Designing a minibinder against 2-iminobutanoate/2-iminopropanoate deaminase

The starting design is a 91-residue minibinder modelled against the enzyme 2-iminobutanoate/2-iminopropanoate deaminase. All structures and binding effects described here are computed predictions, and none has been measured.

Target sequence: MKKCFYLSCAVVLLSATASFGQTAGTQPEKKIIKTDQAPLPVGPYSQGVLVDGFLFVAGQVGVNPQTRQLASQSFEAETDQVLKNLQAILKGAGMDFRHVVKTTIYLKDMGQFAKVNEVYGKYFTVEPPARETVQVSNLPSNANVEISVIAAMH

Starting design: SREEEIIAALKALAEGVEALAAKVNIKLTEELKRNAVGSYYIDMYYNGKEILWINERGYIVMSNGARSRVVTPDGVFEFYYEDHKLYVEEV

Co-folded model of the target and the binder:
């Protein structure tokens, strides 16, 4: 007998109109997103840049931020680590995968297309973003996959 | 204050999540945090592994894809969030 329970979540609308002082007609506010739950930058870039309601996320490879090693047990494990790293950066901006509007997937081997789709699909389950997938000759950290995303608050 | 109201609402929802998990003998722990844009959220853990988090608007996000899998002595369960309902389901 299979158990299934649920909680109806009464959303207390904690004022969606709580104004955080952005002035009209000036340059868009830019915020740098930083989290230790994704690999820290190893060069002159930010993990995420939030500007005008858009989050631009640096391309993520499958490096585990705690061990600092590529999750190399399998292509699927490496890809799952990429998505966890993306999730951490999104979370740092108060966002999640629902907010992602564009993804770019870089593969060293297009023969991995079906496998990347399998893992990716576990995270992008409803109204998936626009996407491109390209094969490249090399990636940082000897990675086999890299994914970058653009997210928007909506 | 506004801040105190947000934190109280988050903790109340986290208590509801703990009660749901308890129906299948899963004990969750929680940690209140603040993100880079100043919003509060609660992380919830089973045996030190993050299972889900709650944003300050009361939306619930699974921490490992669309479903968070929990292996317990009493069985294997998955948490997932759909249509403003958090489910726990034996798999």
């Amino acid at each position: 007998m299979k158990k299934c329970f649920y909680l109806s979540c009464a959303v207390v609308l904690l004022s969606a109109t709580a104004s955080f002082g952005q002035t009209a007609g000036t340059q868009p506010e830019k915020k740098i997103i930083k989290t230790d739950q994704a690999p820290l930058p190893v060069g002159p870039y930010s993990q995420g840049v939030l500007v005008d309601g858009f989050l631009f996320v640096a391309g993520q490879v499958g490096v585990n931020p705690q061990t600092r090693q590529l999750a190399s047990q399998s292509f699927e494990a490496e890809t799952d680590q990429v998505l966890k790293n993306l999730q951490a950066i999104l979370k740092g901006a108060g966002m999640d995968f629902r907010h992602v509007v564009k993804t770019t997937i870089y593969l060293k081997d297009m023969g991995q297309f079906a496998k990347v789709n399998e893992v990716y699909g576990k995270y992008f389950t409803v109204e998936p973003p626009a996407r491109e997938t390209v094969q490249v000759s090399n990636l940082p950290s000897n990675a086999n996959v890299e994914i970058s995303v653009i997210a928007a608050m909506h | 204050s506004r801040e105190e109201e947000i934190i109280a609402a988050l903790k109340a929802l986290a208590e509801g999540v703990e009660a749901l998990a308890a129906k299948v003998n899963i004990k969750l722990t929680e940690e209140l945090k603040r993100n880079a844009v100043g919003s509060y959220y609660i992380d919830m853990y089973y045996n030190g592994k993050e299972i889900l988090w709650i944003n300050e608007r009361g939306y619930i996000v699974m921490s490992n894809g669309a479903r968070s899998r929990v292996v317990t002595p009493d069985g294997v369960f998955e948490f997932y969030y759909e249509d403003h309902k958090l489910y726990v389901e034996e798999v």

The binder sits on two patches. Its last strand and the adjoining loop, H84 to E90, pair backbone to backbone with the target's N-terminal stretch from K3 to C9, while its helix covers target F5, Y6, L7, C9 and L14. At the second patch, binder Y41, D43, E50 and W53 surround target K91, and binder Y59 and V61 rest against target R98 and D96. Nearby, binder A36 and A66 form backbone hydrogen bonds with target G92 and K122. Each variant makes replacements in the binder and is compared with the best design so far.

1. Y87H, V88A and E90V alter the last strand, where the original residues lie against target Y6, F5 and K3, respectively. The variant is computed to be unfavorable. The strand stays paired and H87 also reaches target C4, but A88 loses side-chain contact with target F5, and the bonds to target G92 and K122 disappear. Alanine may cover the aromatic ring too poorly, though its effect is not isolated.

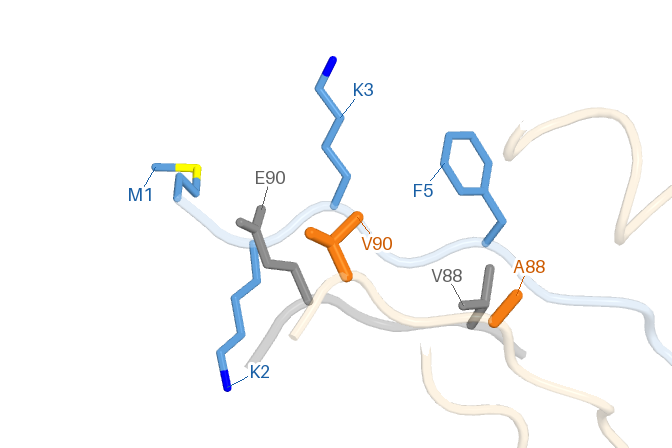
E90V and V88A beside target M1, K2, K3 and F5, with old side chains in gray, new ones in orange and target residues in blue. Throughout, dashed lines are the polar contacts of just the one model drawn; the text counts only contacts that most of the models share.

2. A36L enlarges the loop residue bonded to target G92, and E90L replaces the glutamate paired with target K3. The result is computed to be strongly unfavorable. No reliable binding arrangement emerges. Leucine might crowd the close backbone approach at binder position 36, but either replacement could be responsible.

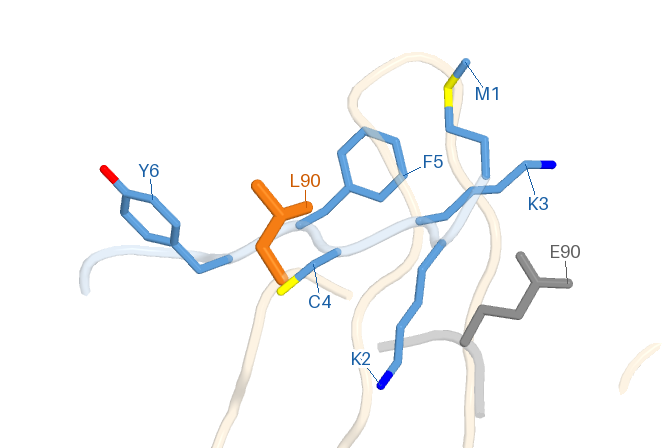
E90L overlaid on the earlier design's pose, with target M1 through Y6.

3. Y59L removes a ring lying against target R98, and K85D reverses the charge of a strand residue touching target Y6. Together they are computed to be unfavorable. L59 still meets target R98 and D85 adds a hydrogen bond to target S8, but contacts with target A93 and K122 are lost. Those losses may outweigh the local gain.

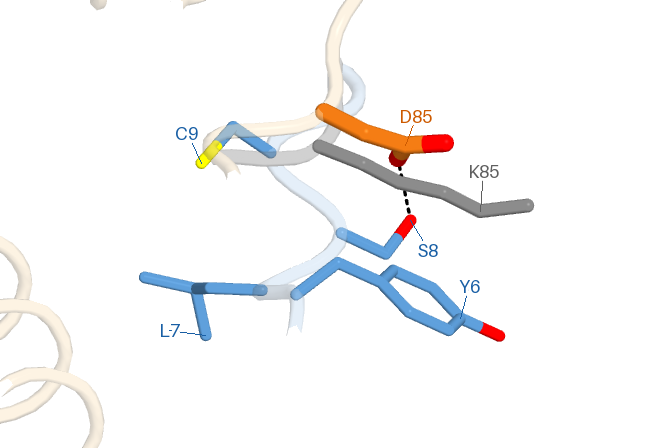
K85D with target Y6, L7, S8 and C9.

4. K23A shortens a helix residue resting on target F5, while E90K places a positive charge opposite target K3. The variant is computed to be neutral and is set aside. A23 leaves the interface and K90 only grazes target K3, suggesting that these peripheral contacts have some slack.

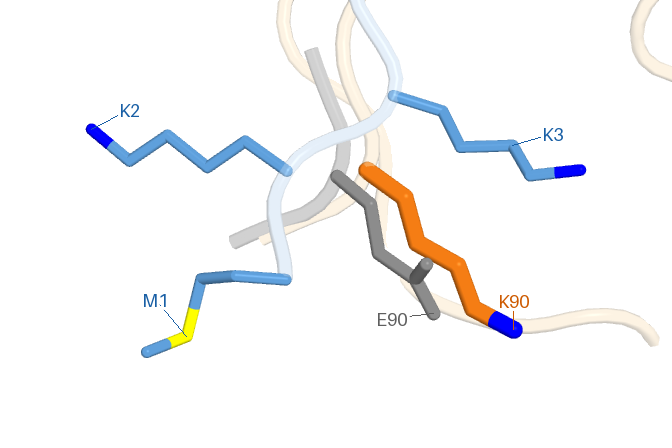
E90K with target M1, K2 and K3.

5. D43E lengthens a salt-bridge partner of target K91, S63G trims a loop residue just touching target Q87, and E90D shortens the residue paired with target K3. This combination is computed to be unfavorable. The salt bridge and the pairing with target K3 survive, but the bonds to target G92 and K122 go, as does binder V88's side-chain contact with target F5. Conserving charge may not be enough to conserve the fit.

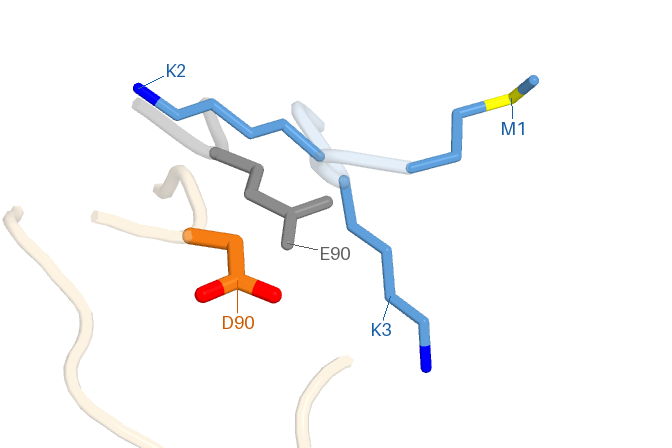
E90D with target M1, K2 and K3.

6. E5A replaces a helix glutamate that brushes target L14. Its effect is computed to be neutral, and it is not kept. Alanine makes no lasting contact, so the glutamate probably contributes little.

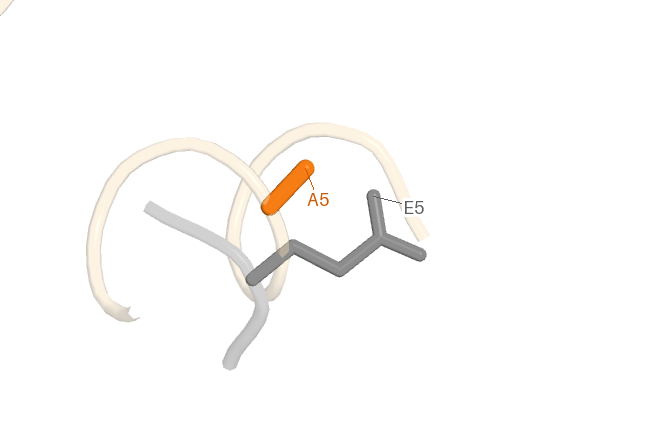
E5A, with no target residue near enough to be drawn.

7. G58N adds a side chain at a strand position with no persistent target contact. This is computed to make essentially no difference, so glycine stays. N58 reaches target V12 while binder I6 loses target L14, possibly an even trade.

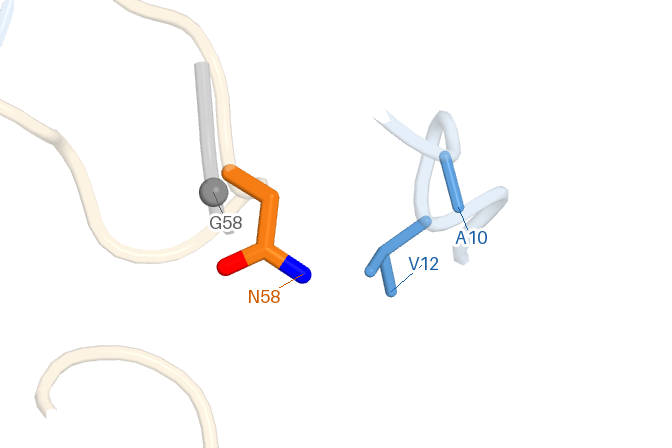
G58N with target A10 and V12.

8. A36V puts a branched side chain on the residue bonded to target G92, E56G changes a loop residue grazing target L14, and E90Q removes the charge opposite target K3. The set is computed to be strongly unfavorable. The model finds no dependable complex. Both enlargements of binder A36 share this outcome, suggesting limited room, although both come with other replacements.

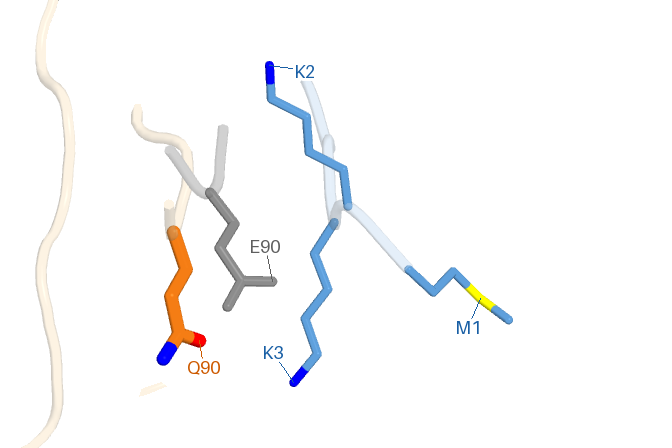
E90Q overlaid on the earlier design's pose, with target M1, K2 and K3.

9. K49E reverses the charge of a strand residue with no regular target contact. It is computed to be favorable and becomes the best design so far. E49 also stays clear of the target, but binder N64 now bonds to target K84, binder V91 bonds to target K2, and binder S63 takes over the bond to target Q87. The benefit appears indirect. Added negative charge may suit this lysine-rich surface, though the contacts do not establish a cause.

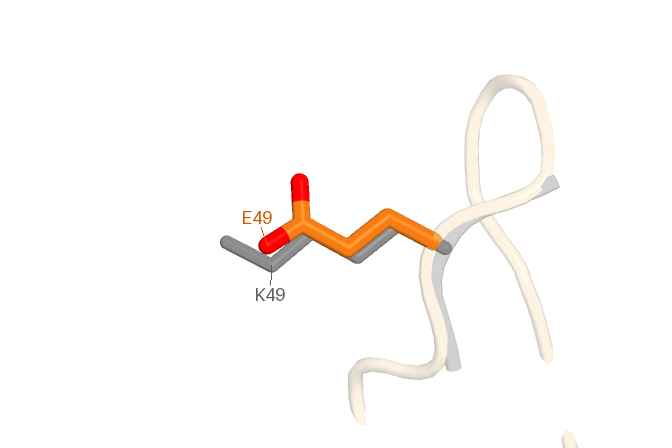
K49E, with no target residue near enough to be drawn.

10. L86N makes a residue in the last strand polar, where the leucine's backbone bonds to target L7. The replacement is computed to be strongly unfavorable. The complex can no longer be modelled with confidence. Asparagine has the same backbone bonding groups, so the likely cause is its side chain, which is less hydrophobic and less suited to a strand.

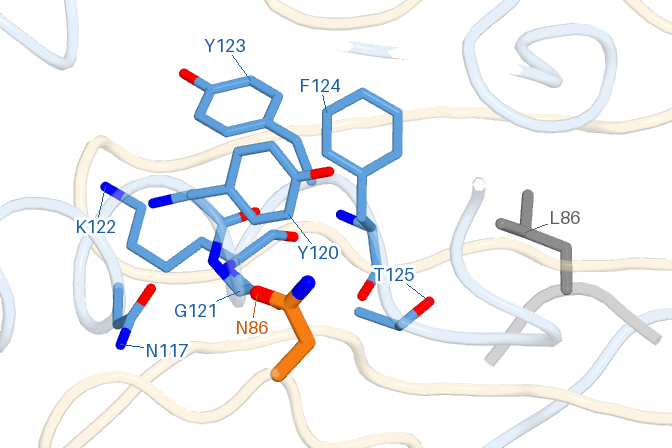
L86N overlaid on the earlier design's pose, with target N117 and Y120 through T125.

11. N64L replaces the loop residue bonded to target K84, and E90T changes the partner of target K3. The pair is computed to be unfavorable. T90 retains the bonds to target K3, whereas L64 loses touch with the target, and binder N35 and A36 release target G92. Leucine's side chain cannot accept a hydrogen bond from lysine, which may explain part of the cost.

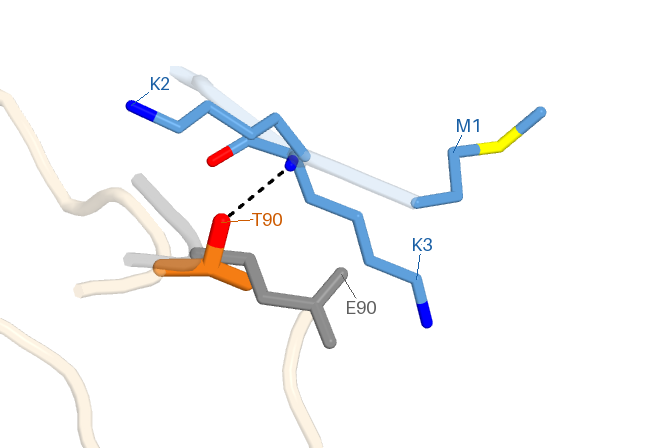
E90T with target M1, K2 and K3.

12. R2Q changes a helix residue skimming target L13 and L14, and Y59W replaces a tyrosine that now both touches and hydrogen-bonds to target R98. This variant is computed to be unfavorable. Q2 bonds to the backbone of target S15, but W59 keeps only the packing against target R98, and the bond to target K84 vanishes. That arginine may prefer an oxygen-bearing partner to a larger ring.

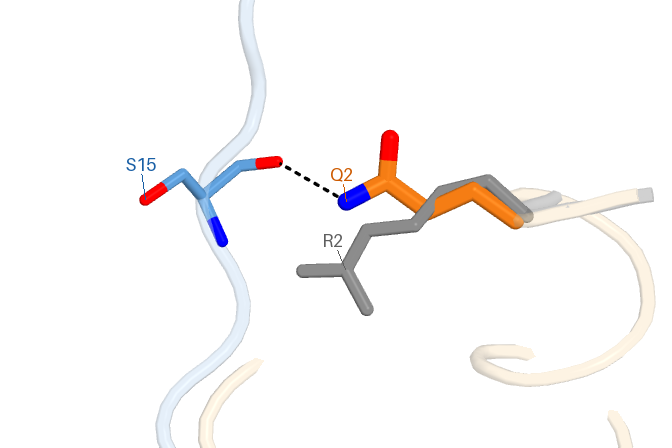
R2Q near target S15, with the earlier binder overlaid on the new pose.

13. S63Q lengthens the loop residue whose backbone bonds to target Q87, and K85M removes the charge beside target Y6. The outcome is computed to be unfavorable. Q63 adds a bond to target Q87 and M85 spreads across target Y6, L7 and S8, while the binder's tail loses bonds to target K2 and K3. The contacts give no clear explanation, and local gains again fail to improve the prediction.

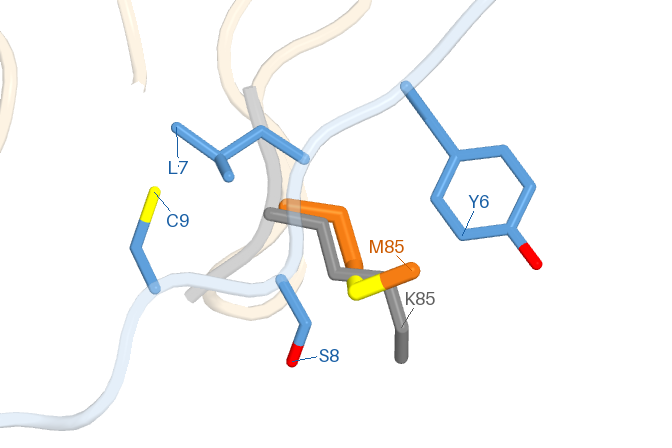
K85M with target Y6, L7, S8 and C9.

14. A9G changes a helix residue that no longer holds a target contact, and N35A trims a strand residue lying against target G92. These replacements are computed to be strongly unfavorable. No trustworthy placement of the binder results. Glycine could destabilize the helix, or alanine could weaken the fit at target G92, and the two cannot be separated.

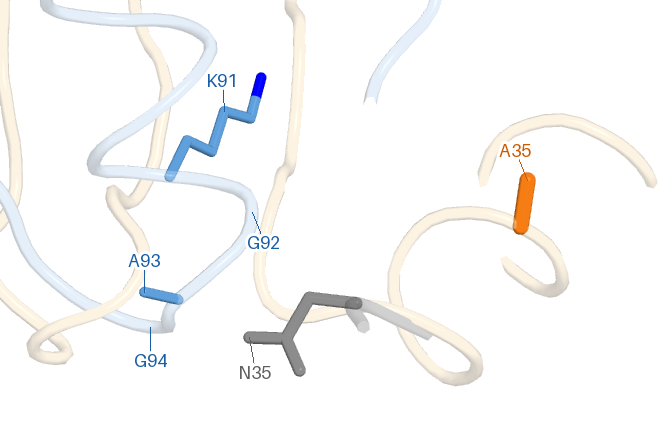
N35A overlaid on the earlier design's pose, with target K91, G92, A93 and G94.

15. L20H replaces the helix leucine covering target F5, Y6 and L7, and K33R changes a strand lysine that has no stable target partner. The pair is computed to be favorable, and both enter the best design so far. H20 keeps those contacts and bonds to the backbone of target L7. R33 forms a salt bridge with target D36 and lies against target Q37, which also gains a bond from binder Y41. Arginine's longer reach plausibly extends the interface, though histidine may share the credit.

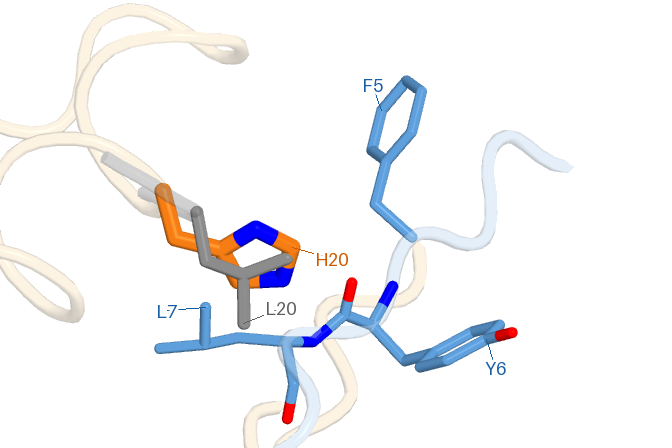
L20H with target F5, Y6 and L7.

16. V88L enlarges the strand residue whose backbone bonds to target F5. The change is computed to be neutral and is not carried forward. The pairing persists, although binder H20 loses its bond to target L7. The extra bulk seems tolerated without adding useful contact.

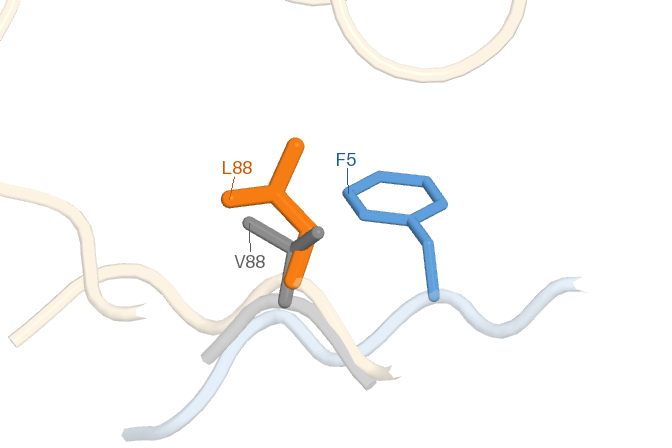
V88L with target F5.

17. H20L restores leucine in place of the histidine over target F5, Y6 and L7, while Y59E and V61I change the residues against target R98 and D96. The variant is computed to be favorable, and all three are kept. L20 covers target F5 and Y6, and I61 only brushes target Q87 and D96. E59 forms a salt bridge with target R98, despite sitting near the like-charged target D96. That bridge, which neither leucine nor tryptophan could offer, is a plausible source of the gain, but it is not tested alone.

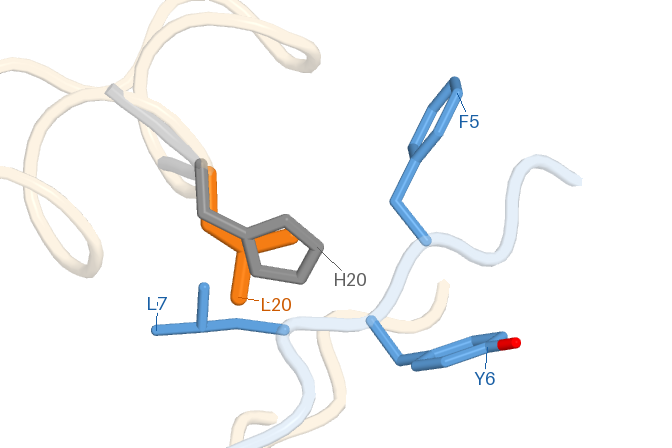
H20L with target F5, Y6 and L7.

Variant 17 is the best design overall. It differs from the start by K33R, K49E, Y59E and V61I, and its predicted binding is far more favorable, with a confidently modelled interface.

Final design: SREEEIIAALKALAEGVEALAAKVNIKLTEELRRNAVGSYYIDMYYNGEEILWINERGEIIMSNGARSRVVTPDGVFEFYYEDHKLYVEEV

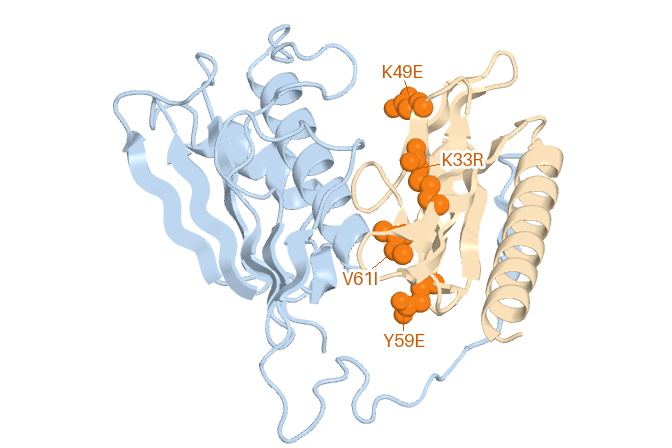
The whole final complex, with the target in pale blue, the binder in pale orange and side chains that differ from the start as orange spheres.

The predictions favor a binder that pairs a strand with target K3 to C9 and covers target F5 and Y6. Binder position 86 needs its leucine over a polar asparagine, position 88 accepts valine or leucine, and position 20 accommodates leucine or histidine. At the second patch, the favored designs surround target K91 with acidic D43 and E50 and aromatic Y41 and W53. They also offer R33 to target D36, E59 to target R98 and polar N64 to target K84, with glutamate at position 49 helping indirectly.

The predictions argue for keeping binder N35 and a small A36 beside target G92, and against glycine at helix position 9 or replacing K85, although all of this evidence comes from combined replacements. No variant that changes binder E90 improves the prediction. Above all, they favor preserving both patches, since a new local contact often comes with losses elsewhere.